User: What is the target, and where does the binder sit?

Reply: It is an acylphosphatase from a Nitrospirota bacterium, possibly one domain of the protein. The binder, a nanobody, sits against a helix and a neighbouring strand. All structures and binding outcomes here are computed, not measured.

User: These are the sequences, numbered sequentially rather than by an antibody scheme.

Target: MEKSRAHIFVSGVVQGVFYRASVVSEADRIGGIAGWGRNLRDGRVEIVCEGDRGKVDKLVTWLWKGPEHAQVTDVEVAWKKATGEFSNFDIRL

Starting nanobody: QVQLVESGGGLVQPGGSLRLSCAASGISIGGNVMGWYRQAPGKQRELVARSVGDAFTQYADSVKGRFTISRDNDKSTVYLQMNSLKPEDTAVYYCNIYDQRPRDGPSRKSWGQGTQVTVSS

Computed backbone of the complex, before any changes:
């Protein structure tokens, strides 16, 4: 079964609200998702992750909600074939 | 090709109700993000309500408790029930679909042409 890769940008009030840490926790709860999330200078959160398509789809759905104090206005996703390069889900700087 | 057609707009008195419909063709709406936005003259288009697949809904603070988004996946239609309408709700209302589930490549947004809602005495 071929894994999927998603390159994601999340817009809104998404920095300073534990968004990246919450993404790591949600990816772990879903299981089978590896990658990273980082804050961008323009205020967005960038996420790259890989996993079974259904699991990554669940994460994308959750990204529209986020943690309690986030206010998500957009989630942009681009799909690609996985490279297999990730072994865990990290926060990057 | 994806096409979205809004309907149900019109003139209504303050306190009244309207139900907007957005019929989609060329795409299944199941699992996709559907939304209602509005734009008053001289203002930016703003979110009114969003349905994130069948998982949950979201609302602008200004319409919470008054507006309800719903969908009928079998009819490829999303609805906006608008109750307790106020003059400040006057705008062109647009629906959109955000196809976030392509097999490959970027997600895509499609917009309808809009339907006018006017709330006036």
């Amino acid at each position: 079964m071929e894994k999927s890769r998603a390159h994601i940008f999340v817009s809104g009030v998404v920095q300073g609200v534990f968004y990246r840490a919450s993404v790591v926790s949600e990816a772990d709860r879903i299981g089978g998702i590896a990658g990273w999330g980082r804050n961008l200078r323009d205020g967005r959160v960038e996420i790259v992750c890989e996993g079974d398509r259904g699991k990554v789809d669940k994460l994308v759905t959750w990204l529209w909600k986020g943690p309690e104090h986030a206010q998500v206005t957009d989630v942009e996703v681009a799909w690609k074939k996985a490279t297999g390069e990730f072994s865990n889900f990290d926060i990057r700087l | 090709q994806v096409q979205l057609v809004e309907s149900g707009g019109g003139l209504v008195q303050p306190g009244g109700s309207l139900r907007l419909s957005c019929a989609a063709s060329g795409i299944s709406i199941g699992g996709n993000v559907m939304g209602w936005y509005r734009q008053a003259p001289g203002k930016q288009r703003e979110l009114v309500a969003r349905s994130v697949g069948d998982a949950f809904t979201q609302y602008a603070d200004s319409v919470k408790g008054r507006f309800t988004i719903s969908r009928d996946n079998d009819k490829s239609t999303v609805y906006l029930q608008m109750n307790s309408l106020k003059p400040e709700d006057t705008a062109v209302y647009y629906c959109n679909i955000y196809d976030q589930r392509p097999r490959d490549g970027p997600s895509r947004k499609s917009w309808g042409q809009g339907t006018q809602v006017t709330v006036s005495s």

Each round mutates the parent, the best nanobody so far. What does S to R at position 107 do?

Reply: S107, in CDR3, hydrogen-bonds to the backbone of target V77. The mutation is strongly disfavored by the calculation, and no reliable pose emerges. Arginine may be too long for a spot where the two backbones pair.

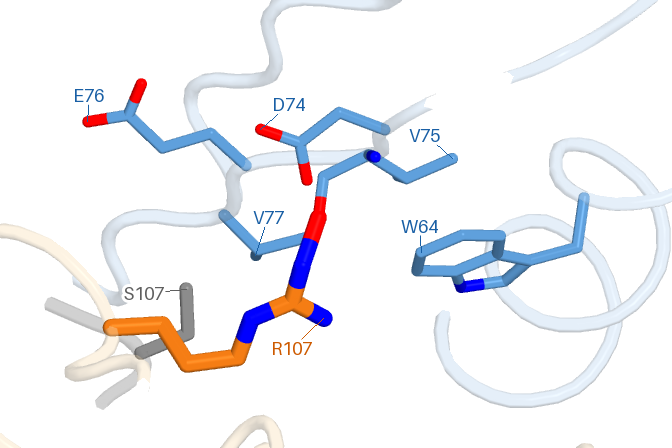
S to R at position 107 near target V75, E76 and V77, with the old side chain gray, the new one orange and target residues blue. Each close-up shows one of several predicted models, with close polar atoms joined by dashes; only those that persist from model to model count as bonds in the text.

User: What about R to L at position 50 with V to T at position 52?

Reply: Both CDR2 residues rest on target W64, and R50 also hydrogen-bonds to the target's T73 backbone. Predicted binding is weaker. L50 keeps the packing without the bond, T52 only grazes target T61 and W64, and binder Q58 loses its bond to the W64 backbone. Either mutation could be responsible.

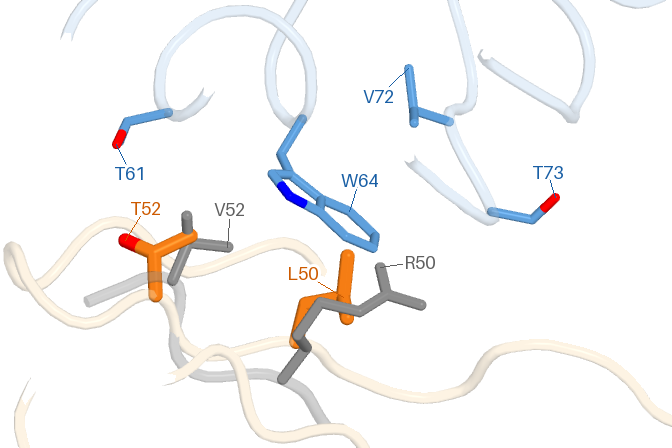
R to L at position 50 and V to T at position 52, with target T61, W64 and T73.

User: And F to L at position 56?

Reply: F56, in CDR2, lies against target W64 and K65. The variant scores below the parent. Leucine touches both, but binder Y98 loses a hydrogen bond to target D74. A broad aromatic ring may seat the nanobody better.

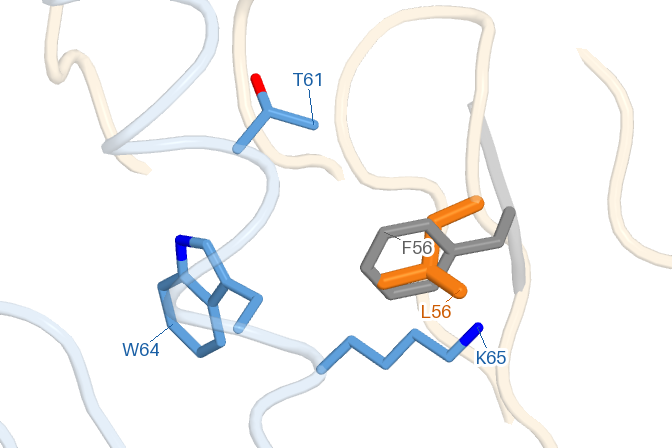
F to L at position 56, with target W64 and K65.

User: How does A to L at position 55 fare?

Reply: A55, in CDR2, just brushes target T61. Predicted affinity decreases. Leucine does pack against T61, so the contacts don't explain the loss.

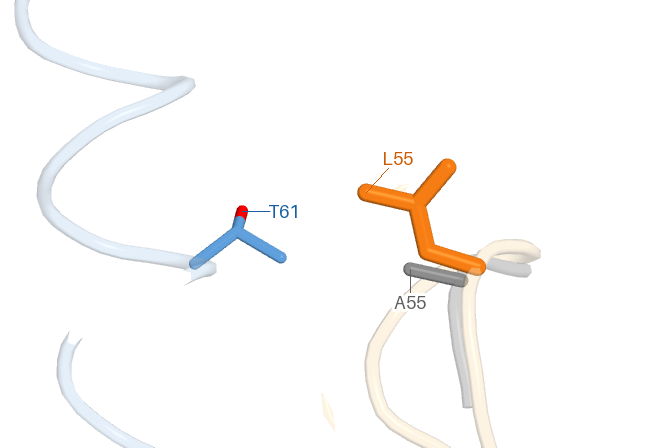
A to L at position 55, with target T61.

User: Take V to W at position 33, R to F at position 50 and P to L at position 102 together.

Reply: V33, in CDR1, and R50 contact target W64, with R50 also bonding to T73. P102, in CDR3, rests on target W79 and bonds through its backbone to R53. The variant scores far below the parent, with no dependable pose. The added rings might crowd W64, but the mutations cannot be judged separately.

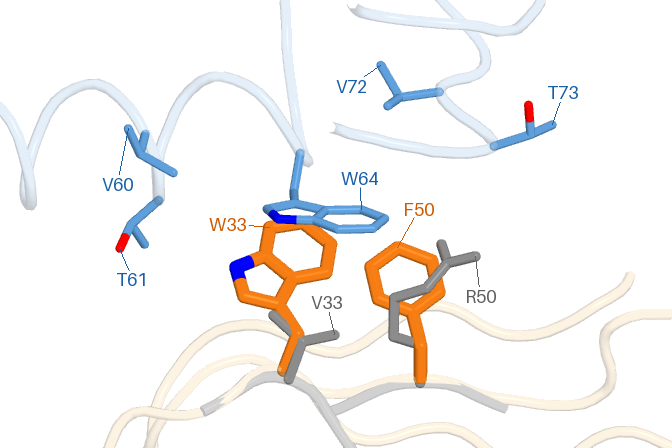
V to W at position 33 and R to F at position 50, overlaid on the parent's pose near target W64 and T73.

User: What happens with V to N at position 52?

Reply: V52 packs against target W64. Predicted binding is much weaker, and the model cannot place the nanobody with confidence. A polar amide is probably a poor substitute for a hydrophobic side chain against tryptophan.

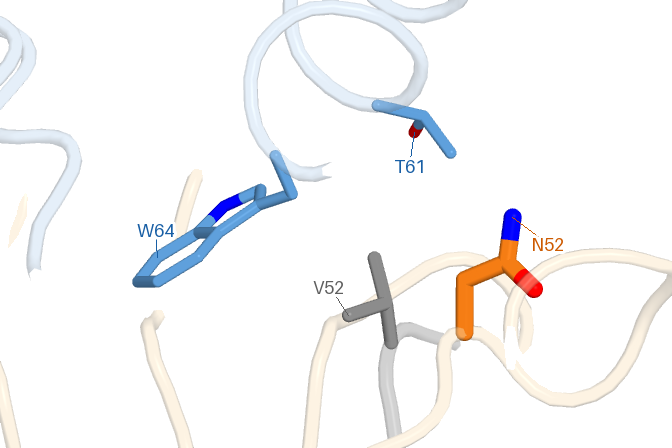
V to N at position 52, with target T61 and W64.

User: And A to E at position 55?

Reply: The alanine has only its faint contact with target T61. This mutation is favored by the calculation and is carried forward. E55 packs against T61, and binder S107 gains packing on target V77. Since leucine also reaches T61, the difference may lie in glutamate's charge or its tolerance of water.

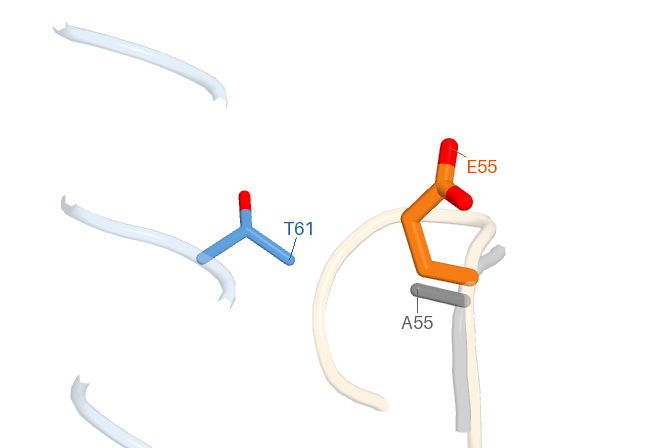
A to E at position 55, with target T61.

User: What does P to D at position 106 do?

Reply: P106, in CDR3, skims target V77 and A78. Predicted affinity decreases. Aspartate's contact is equally light, so the cause may be the loss of proline's rigidity within the loop.

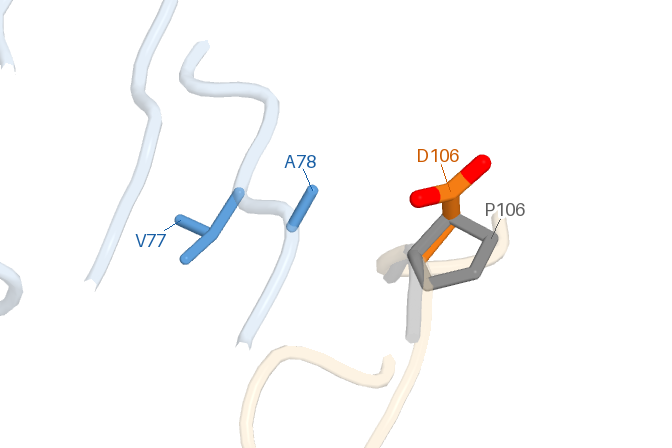
P to D at position 106, with target V77 and A78.

User: How about R to N at position 101?

Reply: R101, in CDR3, bonds through its backbone to target R53, and in the starting design also forms a salt bridge with D57. The calculation heavily disfavors the mutation. N101 still bonds to R53, but binder Y98 and Q100 lose their bonds to the target's V75 backbone. Y98 bonds to target T73 instead and binder P106 meets E76, suggesting that the loop shifts without arginine.

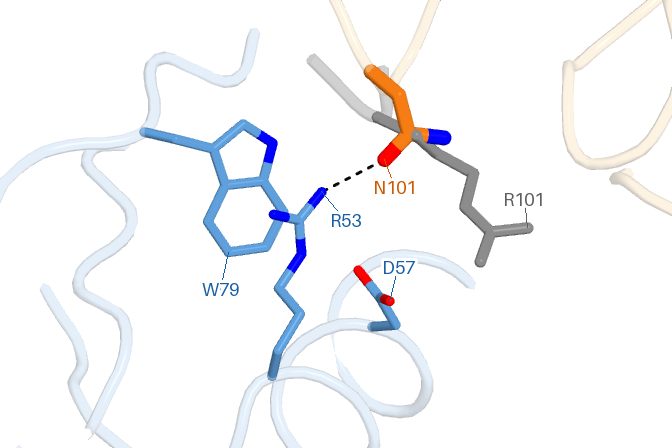
R to N at position 101, with target R53, D57 and W79.

User: What about Y to K at position 98?

Reply: Y98, in CDR3, lies across target W64, D74, V75 and E76 and hydrogen-bonds to the V75 backbone. Predicted binding is stronger, making this the new parent. K98 keeps that bond and forms a salt bridge with D74. The charge pairing likely outweighs binder Q100's lost packing on W64 and bond to V75.

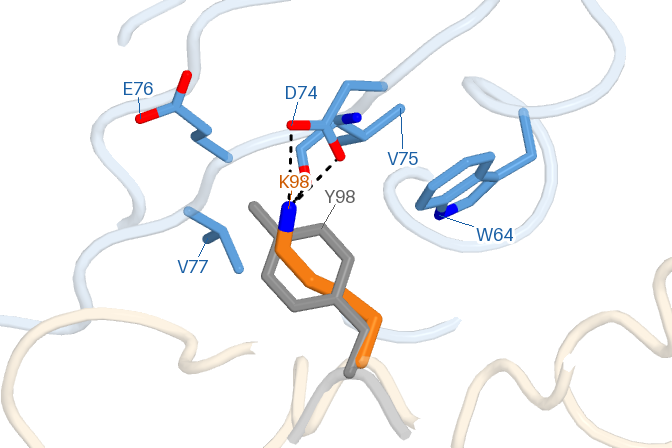
Y to K at position 98, with target W64, D74, V75 and E76.

User: And Q to M at position 100 with K to R at position 109?

Reply: In CDR3, Q100 hydrogen-bonds to target W64 and, through its backbone, to W79, while K109 forms a salt bridge with target D74. The pair scores above the parent, and both are kept. M100 retains the backbone bond and packs on W64 and V75, R109 preserves the salt bridge, and binder R101 gains packing on target D57. Methionine plausibly suits this hydrophobic patch, though neither mutation is tested alone.

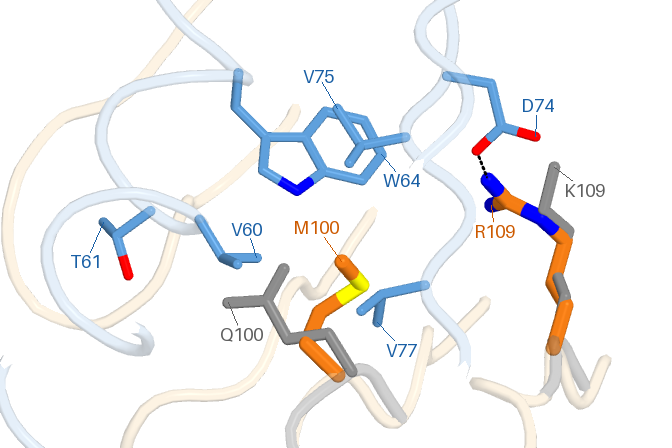
Q to M at position 100 and K to R at position 109, with target W64, D74 and V75.

User: What of R to M at position 50 with F to L at position 56?

Reply: R50 contacts target W64 and the T73 backbone, while F56 covers W64 and K65. The combination is disfavored by the calculation. Both replacements still pack there, but the T73 bond disappears, as does binder E55's packing on target T61. L56 alone is already unfavorable in an earlier round, so methionine's share is uncertain.

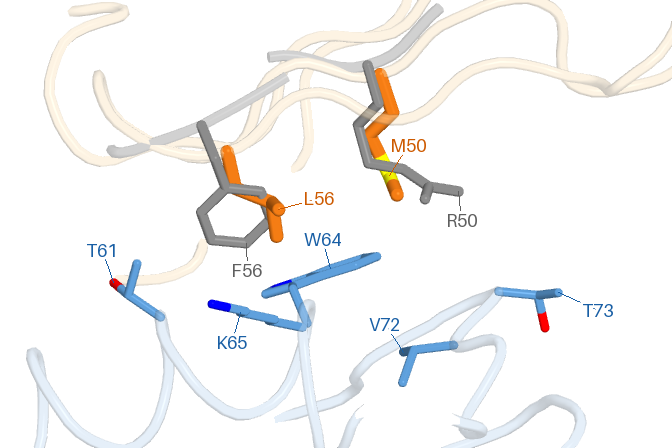
R to M at position 50 and F to L at position 56, with target W64, K65 and T73.

User: How does V to Y at position 33 compare?

Reply: V33 sits against target W64. Predicted binding is weaker. Tyrosine packs there too, but binder R50 switches its backbone partner from target T73 to V72, and binder Q58 loses its bond to W64. The larger ring seems to displace its neighbours.

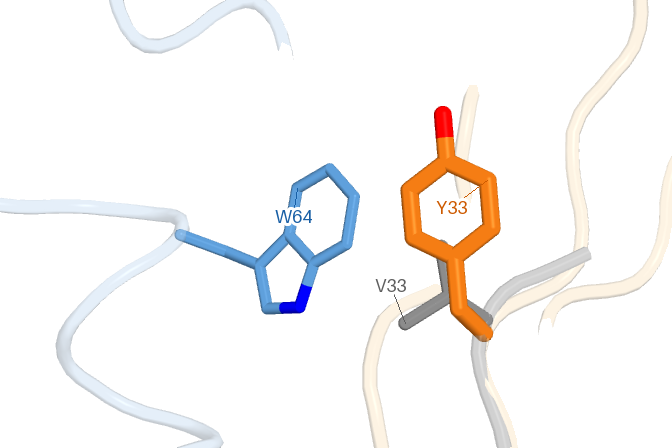
V to Y at position 33, with target W64.

User: And P to L at position 102 by itself?

Reply: P102 rests on target W79, with its backbone bonded to R53. The variant scores below the parent. Leucine keeps the bond but loses the packing, suggesting that proline's compact ring fits the tryptophan better.

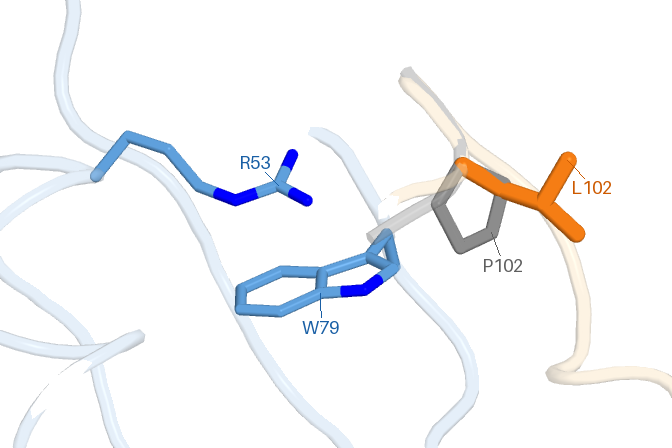
P to L at position 102, with target R53 and W79.

User: Consider N to Q at position 32, F to Y at position 56 and D to Y at position 104.

Reply: N32, in CDR1, has no consistent target contact. F56 covers target W64 and K65, and D104, in CDR3, grazes W79. Predicted affinity increases, and all three enter the parent. Q32 still has no stable partner, Y56 packs on target T61 and K65, and Y104 reaches target K80 and K81, while binder E55 loses its T61 packing. A ring against those lysine chains could help, but no single mutation can take the credit.

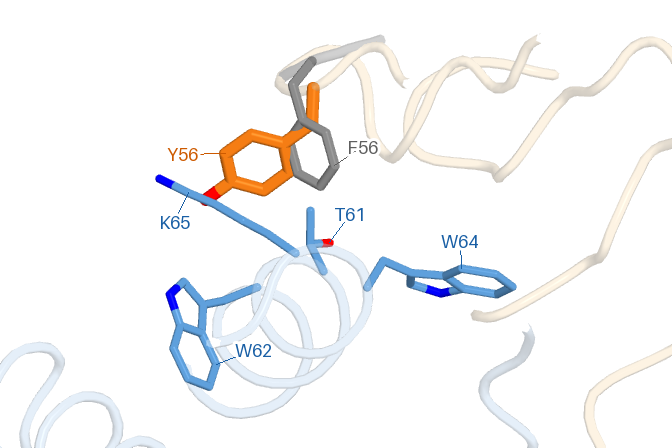
F to Y at position 56, with target T61, W64 and K65.

User: What about R to G at position 50, S to T at position 107 and R to K at position 109?

Reply: R50 engages target W64 and T73, S107 bonds to and packs on V77, and R109 pairs with D74. Predicted binding is far weaker, with no trustworthy pose. Glycine removes a whole contacting side chain, and threonine's methyl may crowd the paired backbones. Lysine at 109 is compatible with earlier parents, though the effects cannot be separated.

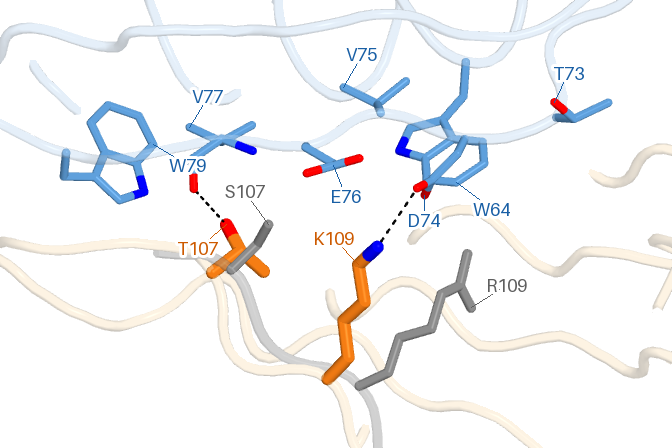
S to T at position 107 and R to K at position 109, with target D74, V77 and W79.

User: And M to Y at position 100?

Reply: M100 nestles against target W64, V75 and V77, with its backbone bonded to W79. Predicted affinity decreases sharply. Y100 packs on target V60, W64 and V77 and adds hydrogen bonds to R53, W64 and V75, while binder V52 and E55 gain packing on T61. However, binder K98 loses its V75 bond, and R101 loses its R53 bond and D57 packing. The rigid ring may push these neighbours out of place.

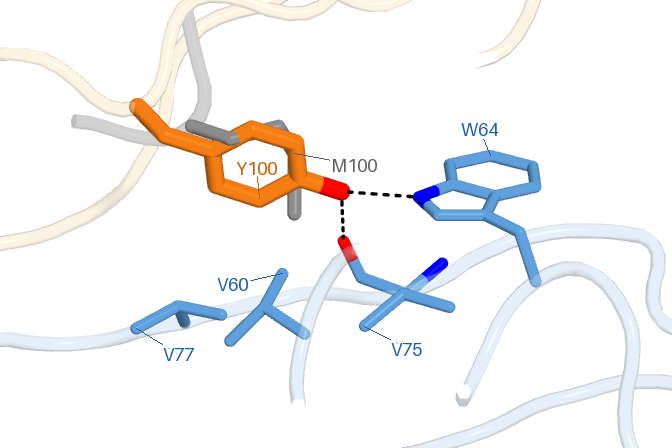
M to Y at position 100, with target V60, W64, V75 and V77.

User: Which design is best overall?

Reply: It is the parent carrying Q32, E55, Y56, K98, M100, Y104 and R109, which scores far above the start and has a confidently predicted interface.

Final nanobody: QVQLVESGGGLVQPGGSLRLSCAASGISIGGQVMGWYRQAPGKQRELVARSVGDEYTQYADSVKGRFTISRDNDKSTVYLQMNSLKPEDTAVYYCNIKDMRPRYGPSRRSWGQGTQVTVSS

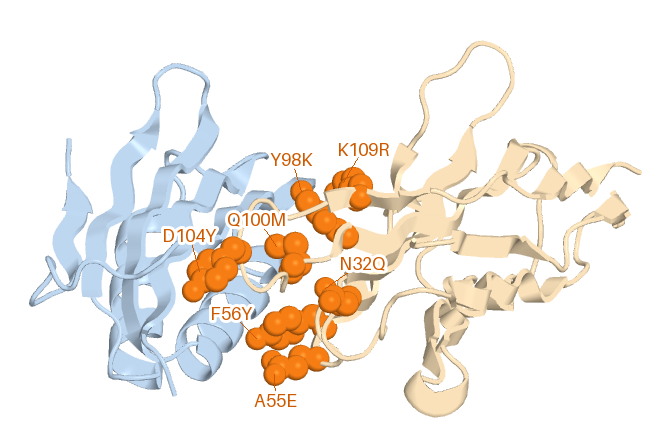
The final complex, with the target pale blue, the binder pale orange and side chains that differ from the start as orange spheres.

User: So what does this target want from a binder?

Reply: The predictions favor surrounding target W64 with modest hydrophobic side chains: valines at binder positions 33 and 52 and a flexible methionine at 100. Binder R50 adds packing and a bond to the target's T73 backbone, while Q58 bonds to the W64 backbone. They also favor an aromatic at 56 against target K65, and glutamate over alanine or leucine at 55.

Along the target's strand, they favor positive charges at binder 98 and 109 facing D74, with small G105 and S107 pairing with the backbone of W79 and V77. Binder R101, P102 and R103 hold target R53 through their backbones, P102 also covers W79, and Y104 may help at target K80 and K81.

The predictions argue against tyrosine at binder 33 or 100, asparagine at 52 or 101, arginine at 107, and replacing the proline at 102 or 106. Every variant lacking R50 also scores lower, though each carries other mutations. Extra contacts appear to be a poor trade when they disturb existing backbone hydrogen bonds.